Researcher: The target is a macro domain-containing protein: MINYIKGNLFTSNSKILVNTVNTVGVMGKGIASDFKRIYPKMFEEYKALCDAKKFDIGELFLYKTQNKWILNFPTKKHWKSPSKLEYIEKGLIELINKANELKLNDIAMPKLGCGNGGLDWETQVKPLLKNT

The starting design is a 72-residue minibinder: QPNPDPPLGRALLEYERNGGRLEEFQLKVYSDTPADDDGPEDKPESQLPPRRRAIVERARAEAEGLRSEAQR

Computed backbone of the complex, before any changes:
């Protein structure tokens, strides 16, 4: 079931929060910069994966804390490059696979690939979520 | 020429095959979240809009365990 909530992701009571990232190791603007401000050690681990070229589209990096689990979801290959609907779909497939593997059933996320990513929520991403 | 795109549907079927219950599975999409990452430039936290800064400060305090001490 998909719920659309007016509010800031960091006010969510969900244990699982999705972060939208690139694969080159930069969390400089938007929600990713807030994740870096809140979880600086997570950023260090994410950057190490990117530098080692061990983090790509369709993969997720899970970072666990005592109160929140962060799923880092690549929506862009590079911060200069646009997002593509294909990246969102591949990441969502892996998100469902992770949810199955880890018994997760309550996941909070932003509008994936929208805004600075350049995808349109109403015509591209929202229909992709509903077309399951 | 066929043009089906069932990849999310297949992932959800596999979720059910492994004992998952789709009626209990929830995706919550938050609309007032800042835009996606768009570059290397870090804005100092002091320059964030006040509501966003307060949210970040509270979330970091919870992540660092200040709330856990209060709930002893």
């Amino acid at each position: 079931m998909i719920n659309y909530i007016k509010g800031n992701l960091f006010t969510s009571n969900s244990k699982i929060l999705v972060n939208t990232v690139n694969t080159v190791g930069v969390m400089g603007k938007g929600i990713a910069s807030d994740f870096k401000r809140i979880y600086p050690k997570m950023f260090e681990e994410y950057k190490a994966l990117c530098d080692a070229k061990k983090f790509d589209i369709g993969e997720l990096f899970l970072y666990k804390t005592q109160n929140k689990w962060i799923l880092n979801f690549p929506t862009k290959k590079h911060w200069k490059s646009p997002s593509k609907l294909e990246y969102i779909e591949k990441g969502l497939i892996e998100l469902i696979n992770k949810a199955n593997e880890l018994k997760l059933n309550d996941i909070a996320m932003p509008k994936l690939g929208c805004g600075n990513g350049g995808l349109d929520w109403e015509t591209q991403v929202k229909p992709l979520l509903k077309n399951t | 020429q066929p043009n089906p795109d069932p990849p999310l549907g297949r992932a959800l079927l596999e979720y059910e095959r492994n004992g998952g219950r789709l009626e209990e599975f929830q995706l919550k999409v938050y609309s007032d979240t800042p835009a996606d990452d768009d570059g290397p430039e870090d804005k100092p936290e002091s320059q964030l809009p006040p509501r966003r800064r307060a949210i970040v400060e509270r979330a970091r305090a919870e992540a660092e365990g200040l709330r856990s001490e209060a709930q002893r």

Where do they meet?

Modeller: The binder's first helix lies against the target helix bearing I93 and I96. Its strand, F25 to Y30, pairs with target strands at M1 to I5 and I107 to M109. A long loop then passes target K29, and the second helix rests near target D34 to Y39. Every structure and outcome here is an in silico prediction from a model, with nothing measured.

Researcher: What does G9->L + E24->R do? G9, in the first helix, has no stable contact, and loop residue E24 only grazes target N105.

Modeller: The pair is predicted to be neutral, so the starting design remains the baseline, the best so far on which each trial builds. L9 reaches target T132, while R24 still only grazes N105. Both positions seem peripheral.

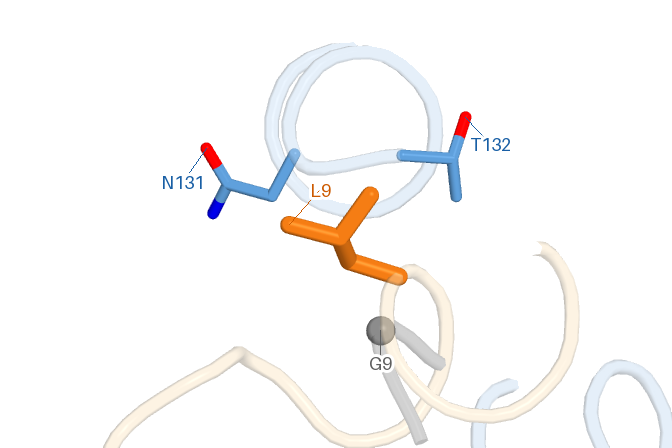
G9->L near target N131 and T132, with the old side chain gray, the new one orange and target residues blue. Only one of the repeated predictions is pictured each time, with dashes for its possible hydrogen bonds; the discussion ignores those that don't recur across predictions.

Researcher: And T33->V + A35->D, in the long loop? T33 touches target I31 and P110; A35 touches target N116 and shares a backbone hydrogen bond with I31.

Modeller: The calculation shows no real preference, and neither is kept. V33 lies against target G30 and I31. D35 hydrogen-bonds to the target backbone from G113 to G115, but the cost of stripping water from a carboxylate may offset that.

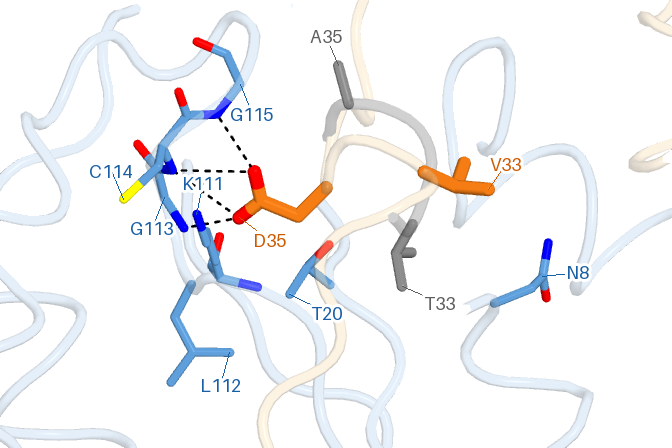
T33->V and A35->D with target N8, T20 and K111 to G115.

Researcher: In the strand, what about L27->V + K28->M? L27 contacts target I2, I107 and M109. K28 forms a salt bridge with target D106 and hydrogen bonds with N13 and S14.

Modeller: That design is predicted to bind worse and is dropped. Backbone pairing survives, but the shorter V27 misses target I107, and M28 loses lysine's polar contacts. Either loss could be responsible.

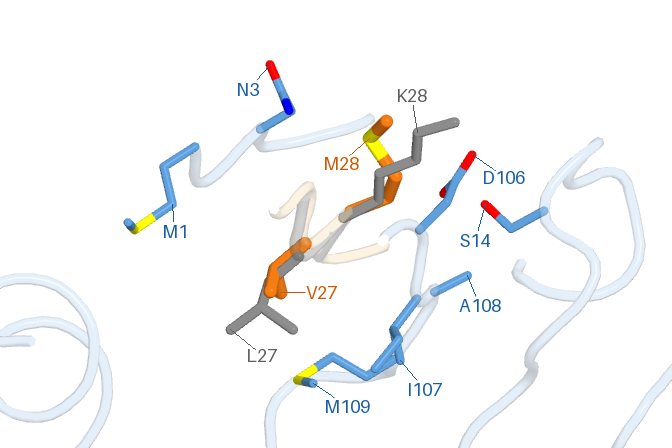
L27->V and K28->M with target M1, N3, S14 and D106 to M109.

Researcher: How does V29->A + I55->T fare? Strand residue V29 nestles against target Y4, M109, K111 and W121; I55, in the second helix, meets target N8 and T11.

Modeller: The modelled interaction is about the same, and the baseline stands. A29 retains only target W121 and its backbone bonds, and T55 makes just glancing contact. Perhaps strand pairing matters more here than side-chain bulk.

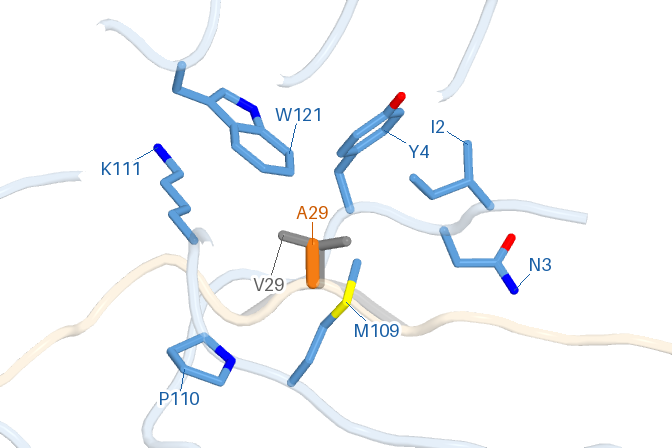
V29->A with target I2 to Y4, M109 to K111 and W121.

Researcher: Take D37->H + D38->H in the loop. D37 hydrogen-bonds to target N22, G28 and K29, and D38 makes a salt bridge with target K76.

Modeller: These are predicted to be neutral and are not retained. H37 merely brushes target N116, and H38 has no lasting partner. The aspartates' contacts apparently contribute little, possibly because this stretch is flexible.

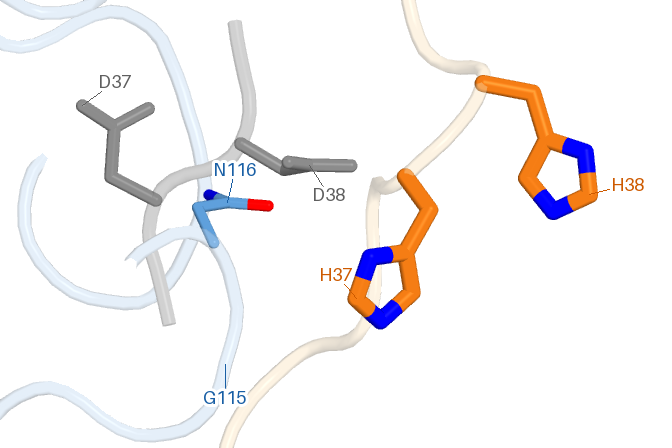
D37->H and D38->H near target G115 and N116, with the old binder laid onto the new pose.

Researcher: What of D32->Y + V56->I? D32, just past the strand, shares a backbone bond with target G7. V56, in the second helix, touches target D34, R37 and I38.

Modeller: Predicted binding hardly moves, so the baseline stays. Y32 preserves the backbone bond and meets target N8, while I56 has valine's partners. The extra bulk seems tolerated without helping.

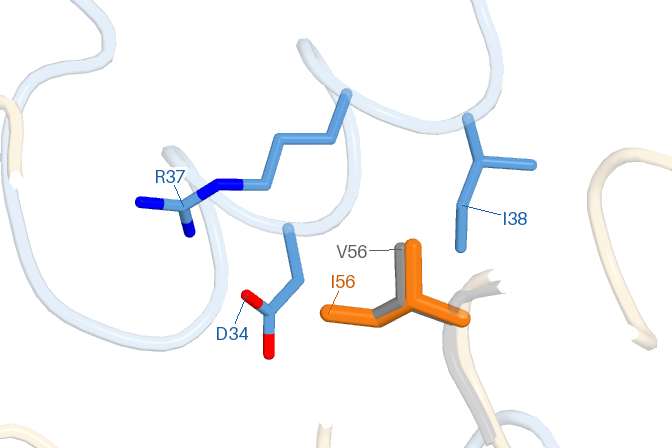
V56->I with target D34, R37 and I38.

Researcher: And D32->E + D42->N? D32 sits against target G7, and loop residue D42 forms a salt bridge with target K36.

Modeller: This pair is favored by the calculation and becomes the baseline. E32 extends to target N8. N42 still hydrogen-bonds to target K36 and adds the backbone of M27 and G28. Unlike aspartate, an amide can donate to backbone carbonyls, which may help, though neither replacement is isolated.

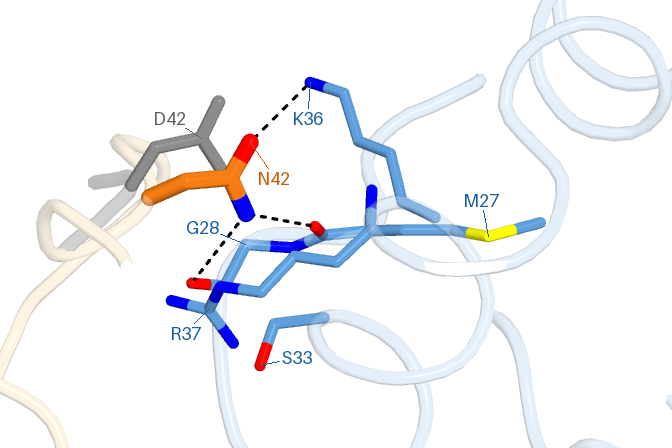
D42->N with target M27, G28, S33, K36 and R37.

Researcher: What happens with D36->Y + V56->I? Loop residue D36 now touches target K29 and hydrogen-bonds to the G30 backbone; V56 meets target D34 and R37.

Modeller: The modelled interaction gets weaker, and both are discarded. I56 adds target I38, but Y36 loses the hydrogen bond and only skims target K29 and N116. Since V56->I appeared in a neutral pair earlier, the bulky tyrosine is the likelier cause.

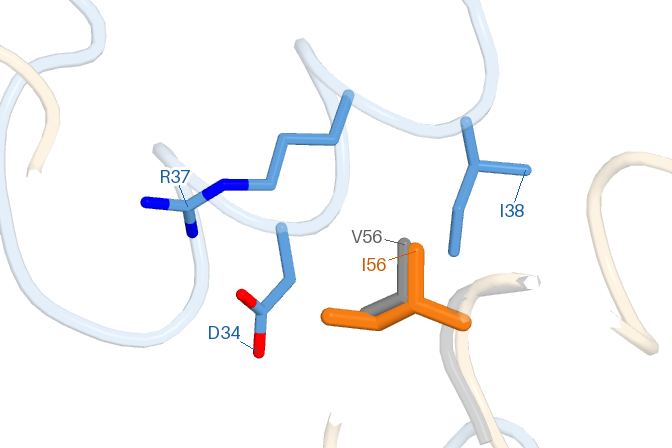
V56->I beside target D34, R37 and I38.

Researcher: Consider L12->M + R52->V, one in each helix. L12 contacts target I96 and T132. R52 bonds to target S33 and forms a salt bridge with D34, though it lies near the positively charged R37.

Modeller: They are predicted to be deleterious, leaving the baseline unchanged. M12 keeps only target I96, and V52 has no consistent contact. The lost packing and polar bonds plausibly outweigh any relief from charge repulsion.

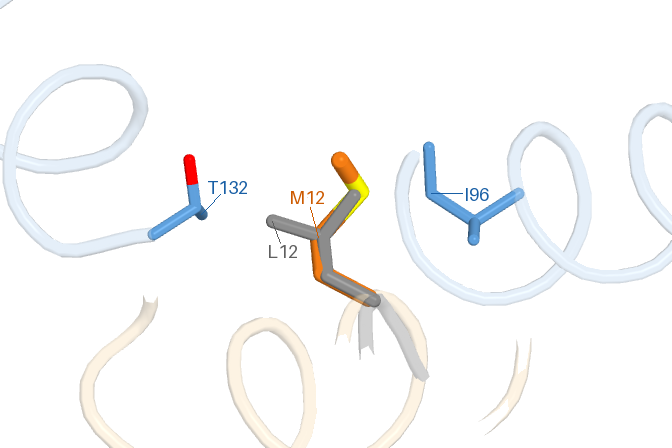
L12->M with target I96 and T132.

Researcher: What about L12->F + E14->R, both in the first helix? L12 has those same partners, and E14 scarcely reaches target N100.

Modeller: The design is predicted to bind better, and both carry forward. F12 retains target I96 and T132, and R14 hydrogen-bonds to target N97. The ring may cover that patch more fully, or arginine's reach may supply the gain.

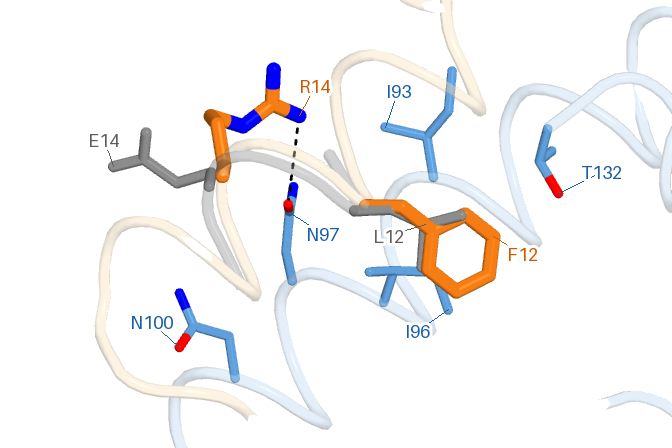
L12->F and E14->R with target I93, I96, N97, N100 and T132.

Researcher: And Y15->F + K43->I? Y15, in the first helix, touches target A99 and N100 and hydrogen-bonds to the L104 backbone. Loop residue K43 bonds through its backbone to target R37.

Modeller: The modelled interaction gets stronger, giving a new baseline. F15 gives up the hydrogen bond and settles against target I96 and N100. I43 keeps its backbone bond and adds target K29. Better nonpolar packing could explain it, as could removing a positive charge near target K29 and R37.

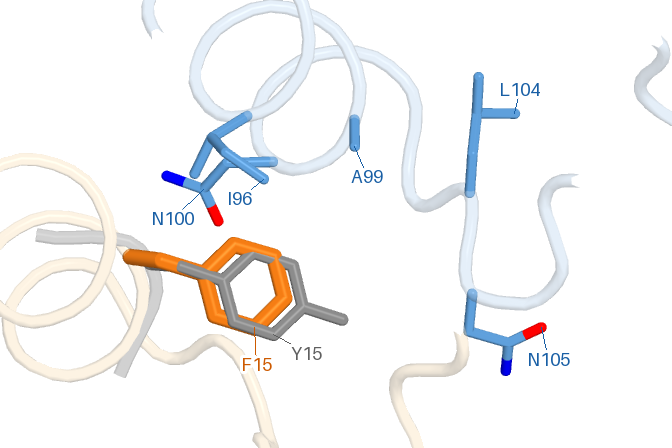
Y15->F with target I96, A99, N100, L104 and N105.

Researcher: How about T33->V + L66->R? T33 now only brushes target G115, and L66, late in the second helix, rests on target N67.

Modeller: This is strongly disfavored by the calculation and set aside. V33 meets target G30 and I31, but R66 finds no stable partner. Far away, binder N3 and P7 lose contacts too. T33->V was tolerated in an earlier pair, so suspicion falls on arginine, although the local contacts hardly explain so large a drop.

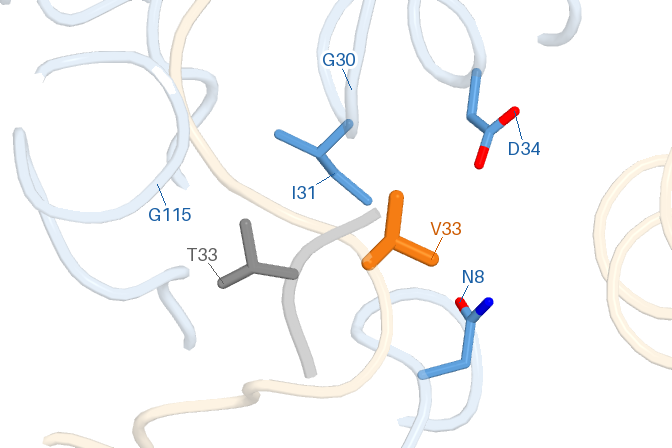
T33->V with target N8, G30, I31, D34 and G115.

Researcher: What does Y30->S + A59->V do? Y30 ends the strand, contacting target I5, G7 to L9, S12 and A108, and hydrogen-bonding to S12. A59, in the second helix, touches target I38.

Modeller: The result is predicted to bind far worse, so neither stays. S30 bonds to the target backbone at G7 and L9 but loses N8, S12 and A108. V59 adds target F10. Removing the ring probably leaves a hollow, though crowding by valine is also possible.

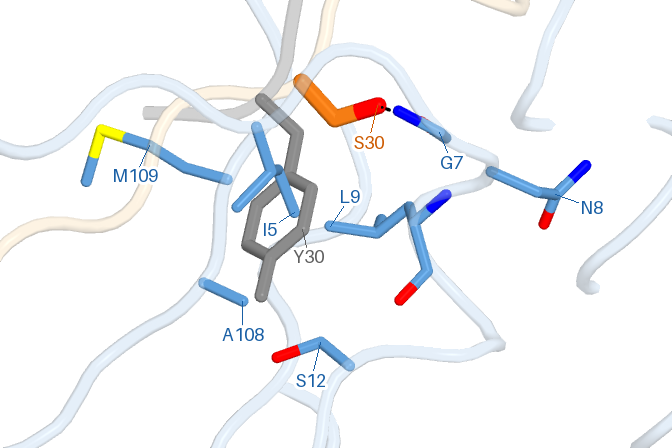
Y30->S with target I5, G7 to L9, S12, A108 and M109.

Researcher: And P7->A + D37->E? P7 begins the first helix against target E89, while D37 now only skims target K29 and N116.

Modeller: The modelled interaction gets much weaker, and the baseline holds. E37 is as loosely engaged as aspartate. A7 loses target E89, and binder N3 and A11 also lose contacts. Since position 37 tolerated histidine, I suspect the proline, whose rigid ring may position the start of the helix.

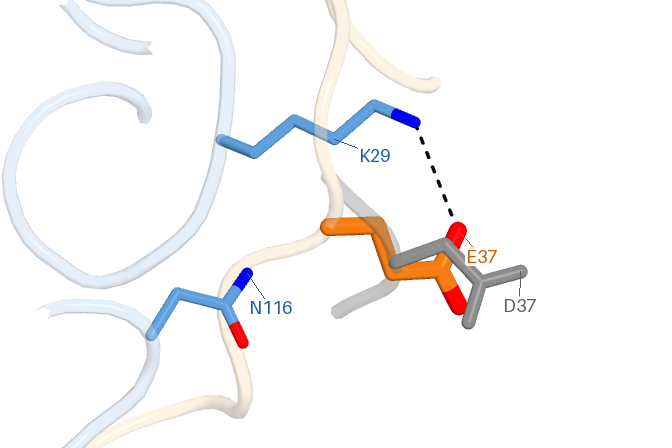
D37->E with target K29 and N116.

Researcher: What about P6->T + L66->F? P6, just before the first helix, touches target N131, and L66 touches target N67.

Modeller: These are predicted to be beneficial and are adopted. T6 only grazes target N131 and T132, while binder N3 shifts its hydrogen bond to the N131 backbone. F66 spans target Q66 and N67. A broad ring may suit that surface better than leucine or arginine, but threonine could also contribute.

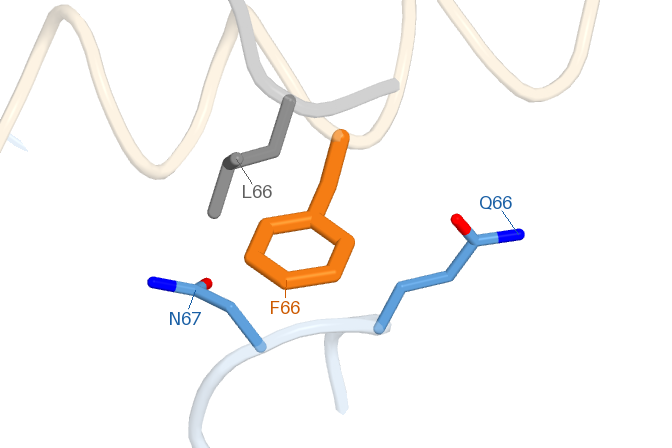
L66->F with target Q66 and N67.

Researcher: And Y30->M + E41->D? Y30 has the same pocket and hydrogen bond to target S12; loop residue E41 bonds through its backbone to target K29.

Modeller: The calculation disfavors the pair, so it is not kept. M30 preserves much of the packing but loses target A108 and the S12 hydrogen bond, and D41 loses its bond to K29. Together with the serine trial, this suggests the pocket prefers tyrosine's size and hydroxyl, though neither trial changes position 30 alone.

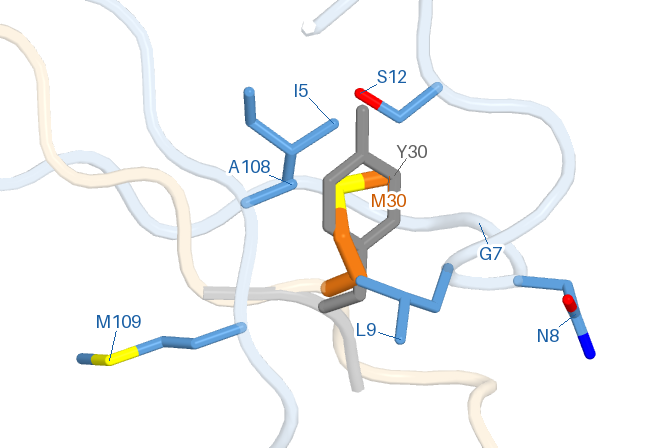
Y30->M with target I5, G7 to L9, S12, A108 and M109.

Researcher: Which design is best overall?

Modeller: The one carrying P6->T + L12->F + E14->R + Y15->F + D32->E + D42->N + K43->I + L66->F. It is predicted to bind far better than the start, with a confidently modelled interface.

Its sequence is: QPNPDTPLGRAFLRFERNGGRLEEFQLKVYSETPADDDGPENIPESQLPPRRRAIVERARAEAEGFRSEAQR

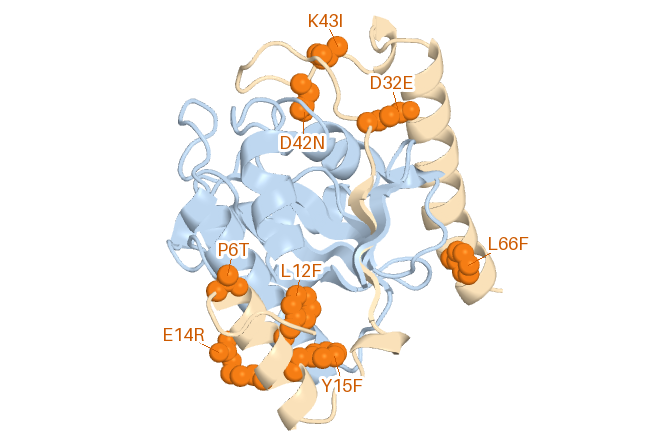
The whole final complex, with the target pale blue, the binder pale orange and side chains that differ from the start as orange spheres.

Researcher: So what does this target want from a binder?

Modeller: With the caveat that replacements come in pairs, the predictions favor a strand paired with both target strands. It carries hydrophobic L27, K28 facing target D106, and Y30 filling the pocket by target S12. In the first helix they favor P7 against target E89 and phenylalanines at 12 and 15 around target I96, with arginine at 14.

In the loop, the favored choices are aspartate at 36, an amide at 42 for the target backbone, and a nonpolar residue at 43. The second helix does best with R52 facing target D34 and an aromatic ring at 66.

Binder positions 9, 24, 29, 38 and 55 appear more forgiving. The predictions argue against shrinking P7, L27 or Y30, removing the charge at 28 or 52, and placing tyrosine at 36 or arginine at 66.